A minibinder against a Streptomyces NAD-dependent epimerase/dehydratase family protein

The starting design is an 81-residue minibinder that lays its first strand and second helix against the target, an NAD-dependent epimerase/dehydratase family protein from Streptomyces. All structures and binding outcomes here come from computation, and none is measured.

Target sequence: MSVLRPHLVYGPGDRWFVPALALLARRVPTWSRGPSALGSVVHVDDLARAVSALAVPDGPSGTDGVYHVAHPRPEPMREVVATVCRELGTPPPDGAVPVEEFRSLTARALPGLSEHQVDLIVQDHWYDTSRVWRDAGVTPGAGFRERFTDCSDWYRDHLSGLPARE

Starting binder sequence: SKSLIELFIREDDYVLKPFGSEPPIIIIKKEDEGIIIVENKDTGEEIEINIKKYSKEEIEEKIKKFLEEMMNKYKKYYLKN

Predicted starting complex, target first:
């Protein structure tokens, strides 16, 4: 039995991570001051490859374990947000405010986000995920900046389908 | 008895600050006669696959669709605003 803890998952089916970033950038069009936080992200196709390889290994290896699953290279969250904005055709954030002001602005603009979810954007939140790829015996695809364009049409269709008002 | 593998989850192994999983925890079970189970721990929903009936590519595609559906159902509250 293996237990997998995926981190920030993007790609087809993702109704919460990338859409929340796109909405955040639109409603809070500024950066948090300081160096960009690092985050662990994974494309749903890479997650499926890891799950499949651990479930049906090629060799006689013992496959039981507890794994964090994300792309091996943590991403600067500013680059993640900037890539989402570029690919979806929305203005990227500009300027910077102190982190406490950014938290306050975000809490007002997206009250559905918990403080922990905001921390995923403004604080380092990444893992060494080399174990899952080594034990699965597979190589993940490209990182977020290179790969997001492959699913941007899915997101554009999904975001255009959101309710106009509540 | 329920599996004890969940006791091995390390929530903060490599991050200076604790956090919870945003997507659901995924459980992989291997059963007798070439049966695998992939479970969404949050909902208990699962896919059962007889690996003797499918190619590795077909198994991966089935798991991919299950994971996409899992993500589609997760955190719907963000979509109401």
């Amino acid at each position: 039995m293996s237990v997998l803890r995926p981190h920030l998952v993007y790609g087809p089916g993702d109704r919460w991570f990338v859409p929340a970033l796109a909405l955040l950038a639109r409603r809070v069009p500024t950066w948090s001051r300081g160096p960009s936080a690092l985050g662990s992200v994974v494309h749903v196709d890479d997650l499926a490859r890891a799950v499949s390889a651990l479930a049906v290994p090629d060799g006689p290896s013992g496959t039981d374990g507890v794994y964090h699953v994300a792309h091996p290279r943590p991403e600067p969250m500013r680059e993640v947000v900037a890539t989402v904005c570029r690919e979806l055709g929305t203005p990227p954030p500009d300027g910077a405010v102190p982190v406490e002001e950014f938290r306050s602005l975000t809490a007002r603009a997206l009250p559905g986000l918990s403080e922990h979810q905001v921390d995923l954007i403004v604080q380092d939140h990444w893992y060494d995920t080399s174990r899952v790829w080594r034990d699965a015996g597979v190589t993940p695809g490209a990182g977020f900046r290179e790969r997001f364009t492959d699913c941007s049409d899915w997101y554009r269709d999904h975001l255009s389908g959101l309710p106009a008002r509540e | 008895s329920k599996s004890l593998i969940e006791l091995f989850i390390r929530e903060d192994d490599y991050v200076l600050k604790p956090f919870g999983s945003e997507p659901p925890i995924i459980i992989i079970k291997k059963e007798d006669e070439g049966i695998i189970i992939v479970e969404n721990k949050d909902t208990g929903e699962e896919i059962e696959i007889n690996i003797k009936k499918y190619s590795k590519e077909e198994i991966e595609e089935k798991i991919k669709k299950f994971l996409e559906e899992m993500m589609n159902k997760y955190k719907k509250y963000y979509l109401k605003n």

Binder I26 and I28 form backbone hydrogen bonds with target L4 and S2. Their side chains, with I63 and L67 of the second helix, cover target L47, A48, V51 and A55. Farther along, binder M71 meets target V9 and G13. Each mutant is compared with the working design, the best so far, and edits always name binder residues.

What affinity change is expected for the K30R, K75F mutant?

Prediction: none to speak of. R30 keeps the hydrogen bond to target L54's backbone and adds a salt bridge to D64, but leaves A55. F75 gives up target W16 and only grazes R15. The gains and losses may cancel.

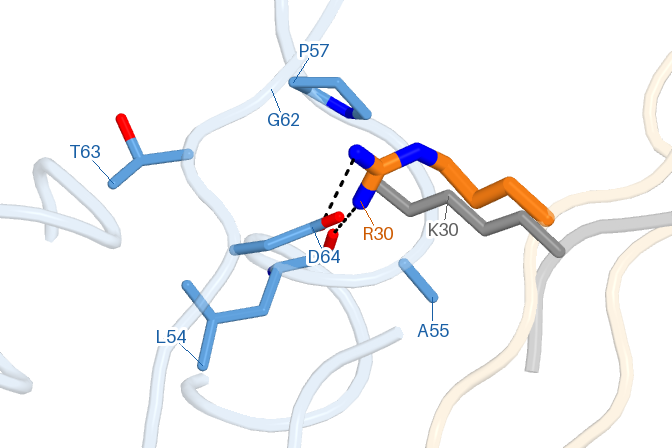
K30R near target L54, A55 and D64, with the old side chain gray, the new one orange and target residues blue. Dashes in these pictures mark polar contacts in a single prediction; only those that persist from model to model count as bonds in the text.

What happens to binding with P18I, K64M and L79V?

Prediction: it weakens. M64 still lies against target D45 and A48 but, being uncharged, loses the salt bridge to D45, a plausible cause. I18 merely brushes target W16 and Q117, and position 79 stays clear of the target.

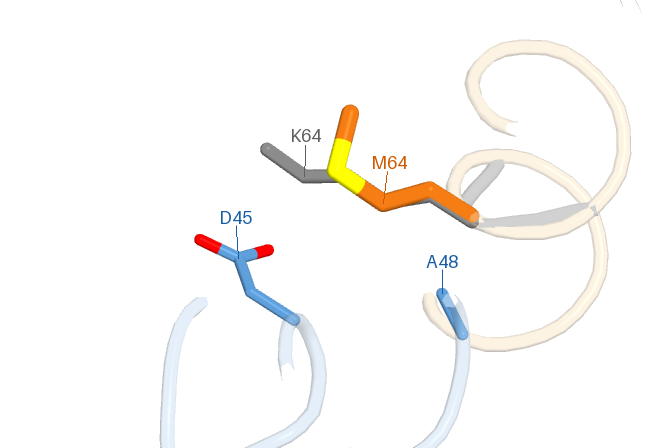
K64M beside target D45 and A48.

Is M71L with Y74L a gain, a loss or neutral for binding?

Prediction: neutral. Branched L71 keeps target V9 and G13 and adds D14 and V44, while the smaller L74 nearly lets go of W16. A fuller fit at the helix end may be offset in the following loop.

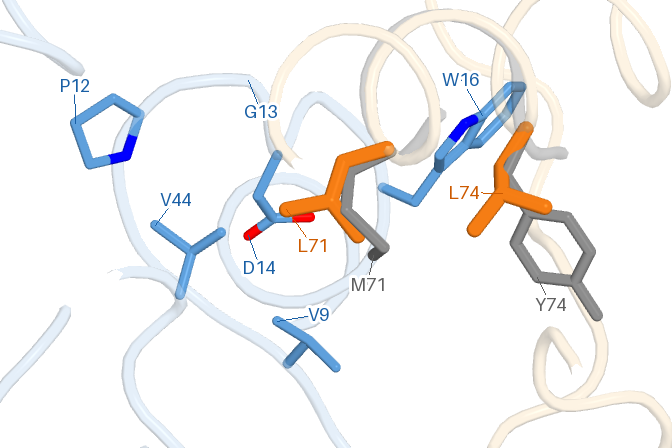
M71L and Y74L with target V9, G13, D14, W16 and V44.

What would you expect from E11F and I63L?

Prediction: much weaker binding. L63 retains target V51 and S52 but loses A48, and binder I26 comes off V51. In the first helix, previously unengaged position 11 now reaches target P19 and L159. Either the altered branching at 63 or the new ring could be pulling the binder out of place.

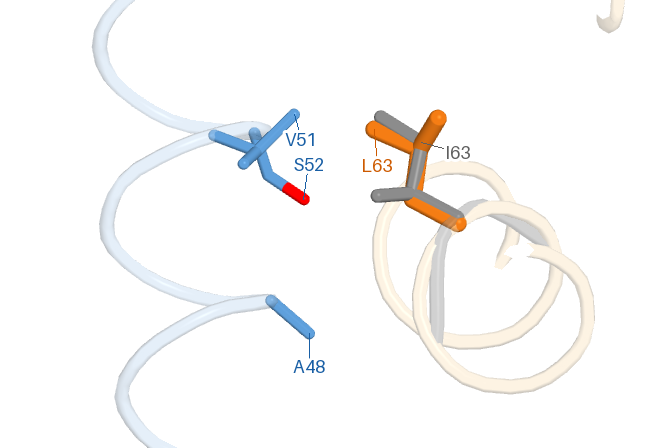
I63L against target A48, V51 and S52.

Could Y14F, K17P and I36V cost the binder some grip?

Prediction: no, the grip stays about the same. Loop residue P17 gains contact with target W16 and a backbone hydrogen bond to Q117, V36 settles against A55, and position 14 remains unengaged. The added contacts bring no clear benefit.

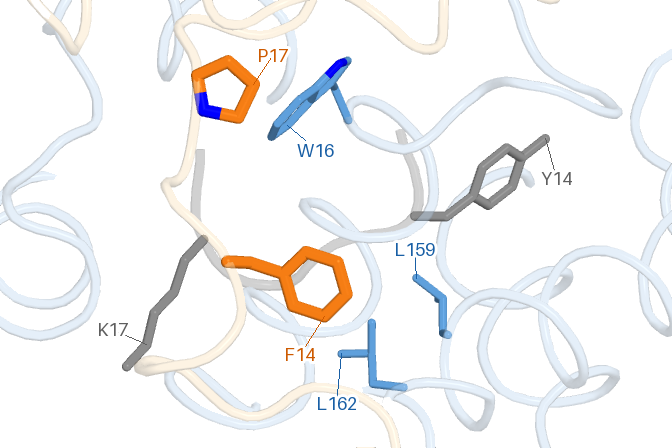
K17P and Y14F with target W16, L159 and L162, the old binder overlaid on the new pose.

Do K56A and I59Y make the binder less effective?

Prediction: yes, less effective. Alanine cannot keep K56's salt bridge to target D58. The bulkier Y59 moves from target V56 to S52, and binder I51 also leaves V56. Losing either the charge pair or this nonpolar cover could account for the drop.

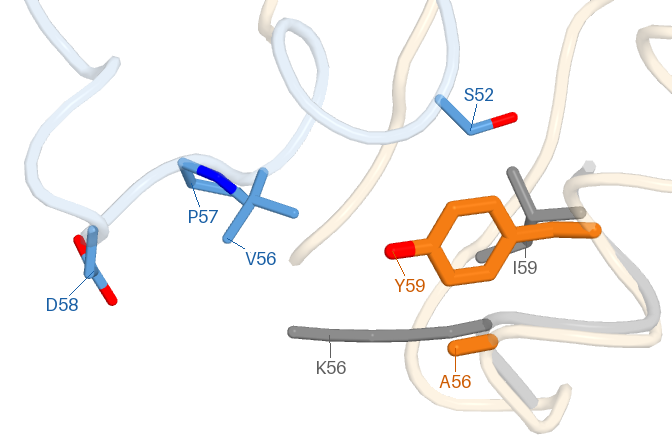
K56A and I59Y near target S52, V56 and D58.

How should affinity change with E68T and N72A?

Prediction: hardly at all. T68 removes a negative charge near target D45 but loosens contact with P12 and V44. A72 loses the hydrogen bond to target R15 while keeping its backbone bond to G13. Relief from repulsion may balance the losses.

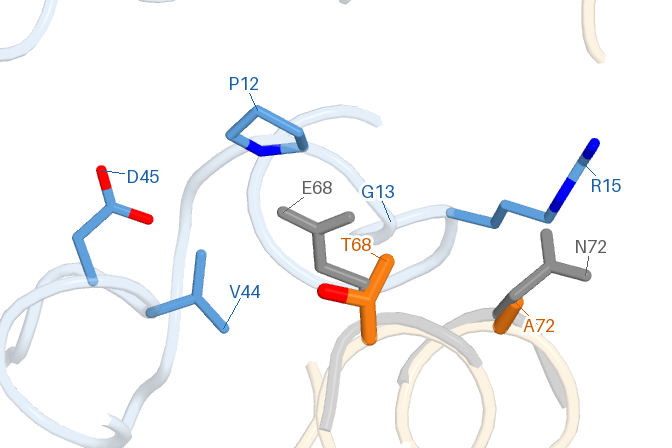
E68T and N72A among target P12, G13, R15, V44 and D45.

What happens to binding if K30R and M71L go in together?

Prediction: it improves. R30 bridges to target D64, this time keeping both L54 and A55, and L71 again adds D14 and V44. Each edit previously came with a change that reduced contact with target W16, which may have masked a benefit, though neither is tested alone. This mutant becomes the working design.

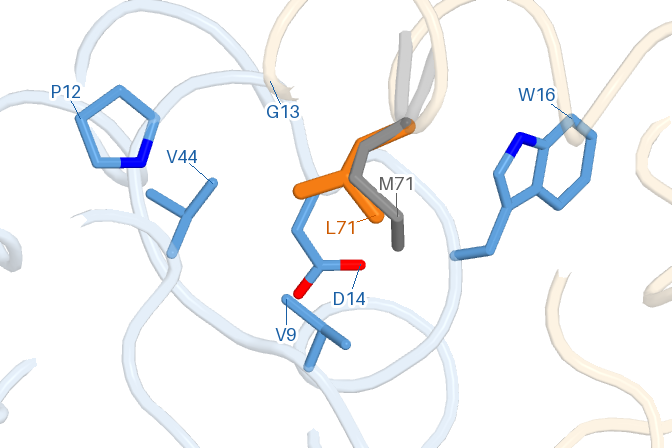
M71L among target V9, G13, D14 and V44.

Do I9K and I27K amount to a gain, a loss or no change?

Prediction: a loss. Position 9 has no lasting target contact either way. On the first strand, K27 keeps target M1 and adds V3, while binder I25 loses R5. Lysine may support the paired strand less well than isoleucine, but the contacts give no clear explanation.

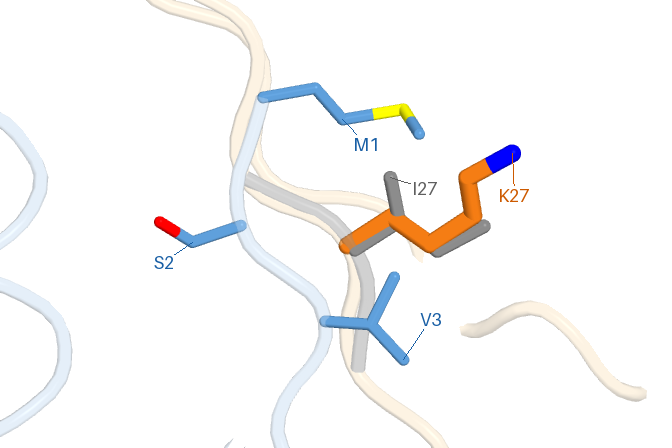
I27K beside target M1, S2 and V3.

What would you expect from K17E, R30K and E58Q?

Prediction: roughly unchanged binding. K30 forfeits the salt bridge to target D64, E17 gains a hydrogen bond to Q117, and position 58 stays out of contact. The bridge may be dispensable, or the new bond may compensate. The working design keeps R30.

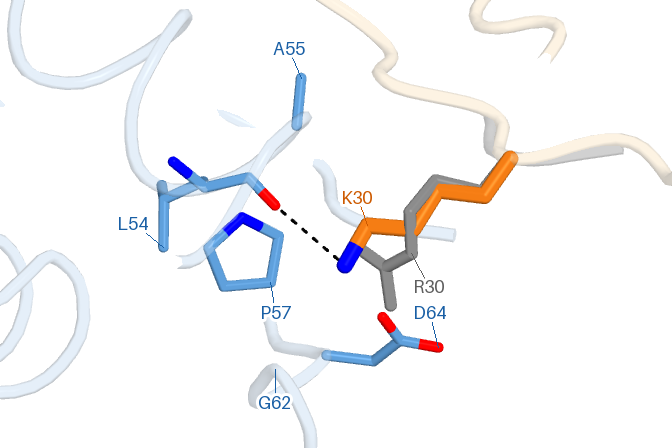
R30K near target L54, A55 and D64.

Could L71K and K75L loosen the binder's hold?

Prediction: yes, greatly. K71 abandons target V9, G13, D14 and V44, and binder N72 loses its backbone bond to G13. L75 keeps target W16 and no longer sets a positive charge beside R15. The likelier culprit is the charge at 71, in a spot that accommodates nonpolar methionine and leucine.

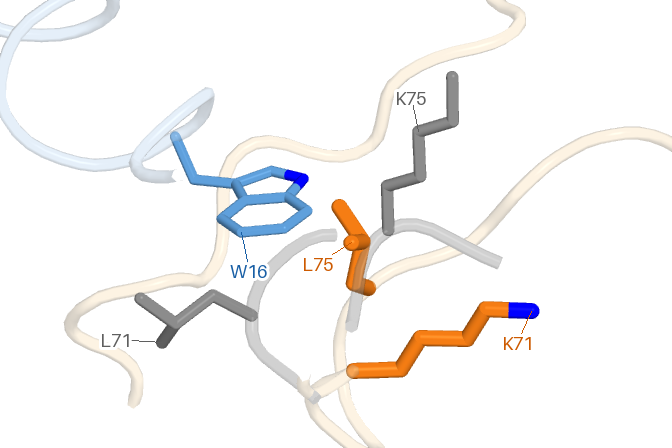
L71K and K75L with target W16, the old binder overlaid on the new pose.

Do I26R and E68D leave the binder less effective?

Prediction: yes, far less. I26 bonded to target L4's backbone and nestled against P6, L47 and V51, whereas R26 touches only M1. The shorter D68 scarcely reaches target P12 and V44. Since threonine at 68 loosened the same contacts in a neutral mutant, arginine in the nonpolar site is the stronger suspect.

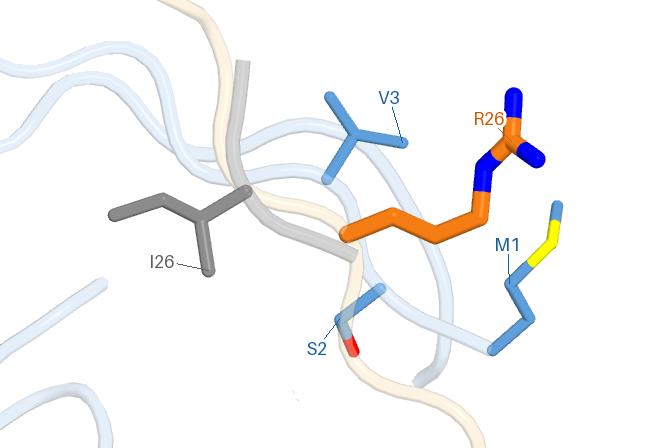
I26R with target M1, S2 and V3, the old binder overlaid on the new pose.

What affinity change is expected with Y14K, P18L and K75F?

Prediction: essentially none. F75 keeps target R15 and W16 without lysine's repulsion, L18 picks up W16, and position 14 stays unengaged. Binder L79 meanwhile loses W16, so these loops may simply be exchanging contacts.

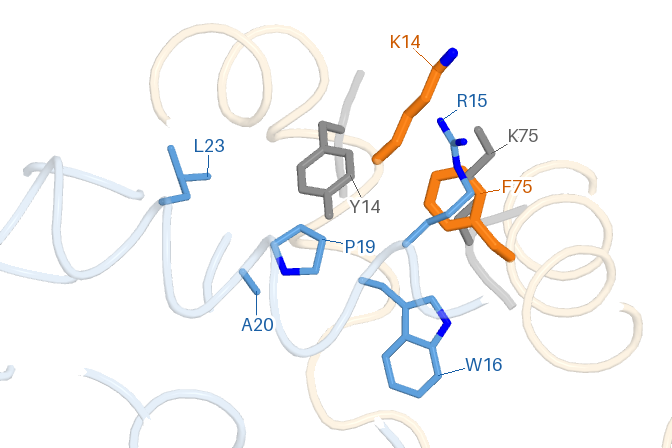
Y14K and K75F with target R15, W16, P19 and L23.

What do L7K, I9F and E22L do to binding?

Prediction: they improve it. None of these positions had a lasting target contact, and K7 still has none. F9 now reaches from the first helix to target R5, V66 and H68, loop residue L22 meets H7, and binder P23 gains a backbone hydrogen bond to R5. The two nonpolar side chains plausibly widen the interface, though their shares cannot be separated. This mutant becomes the working design.

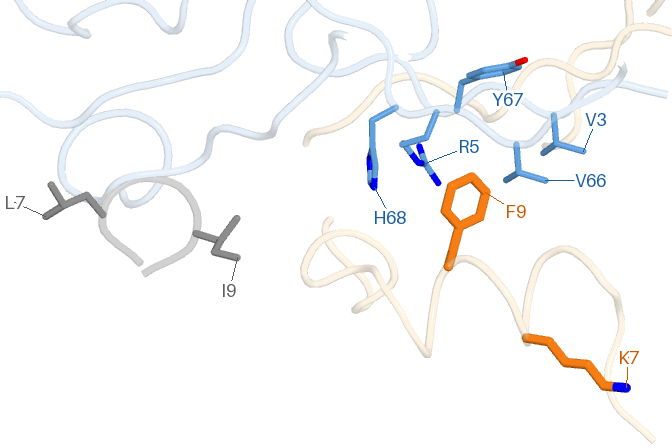
I9F and L7K with target R5, V66 and H68, the old binder overlaid on the new pose.

Are D12Y, E60I and N81Q together a gain, a loss or neutral?

Prediction: a loss. Y12 gains target R5, while binder P23 loses its bond to that residue. I60 only skims target R49 and S52, where glutamate lay close, and position 81 stays free. Crowding at R5 or a poorer match to the polar R49 and S52 could be responsible.

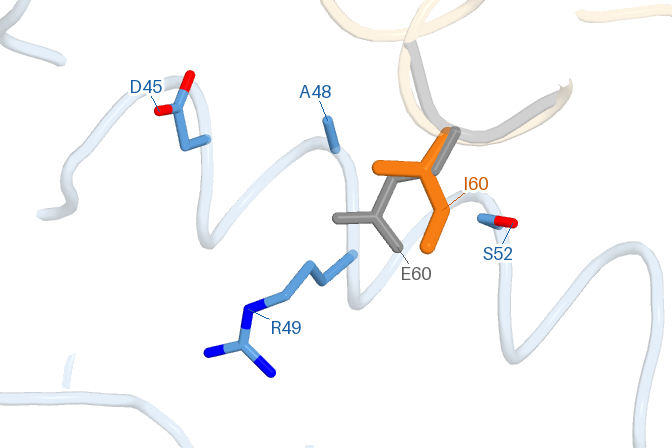
E60I near target A48, R49 and S52.

What would you expect from D12Y with P18L?

Prediction: weaker binding. Y12 now finds target P19, L23 and L162, and L18 finds W16. As the binder repositions, its F9 loses target R5 and H68, and its L22 loses H7. Both mutants carrying D12Y fall back, whereas P18L appeared in a neutral one, which casts suspicion on the tyrosine.

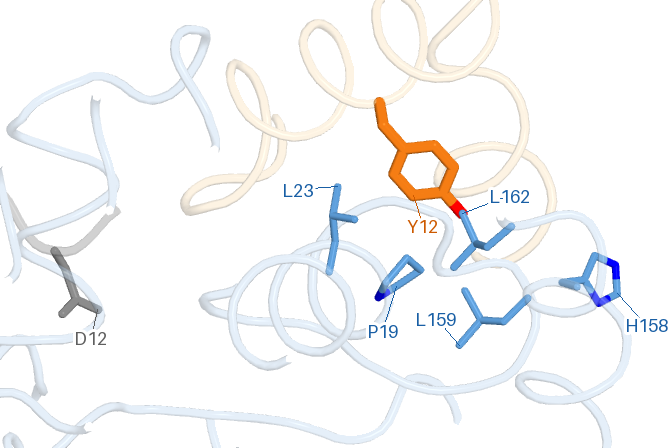
D12Y with target P19, L23 and L162, the old binder overlaid on the new pose.

The best design overall carries L7K, I9F, E22L, K30R and M71L. It is predicted to bind better than the start, with a confidently modelled interface.

Final binder sequence: SKSLIEKFFREDDYVLKPFGSLPPIIIIKREDEGIIIVENKDTGEEIEINIKKYSKEEIEEKIKKFLEEMLNKYKKYYLKN

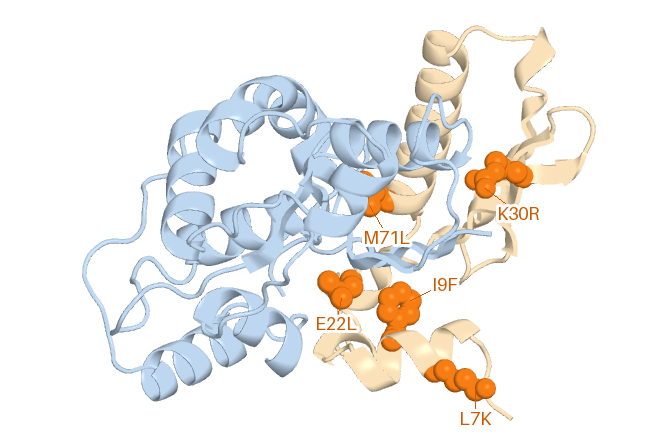
The final complex, target pale blue and binder pale orange, with side chains changed from the start as orange spheres.

The predictions favor a binder strand paired with target S2 and L4, with nonpolar I26, I28, I63 and L67 covering the surface around target L47, A48 and V51. They also favor leucine at binder 71 against target V9 and V44, an aromatic ring at 9 against R5, V66 and H68, and leucine at 22 beside H7. Around the edge, they support keeping binder K56 and K64 opposite target D58 and D45, E60 near R49 and, less certainly, R30 opposite D64.

They disfavor positive charge at binder 26 or 71 most strongly, and also the pairing of E11F with I63L and tyrosine at 12. Extra loop contacts with target W16 bring no reliable predicted gain. Because every mutant combines edits, these preferences for individual positions remain inferences.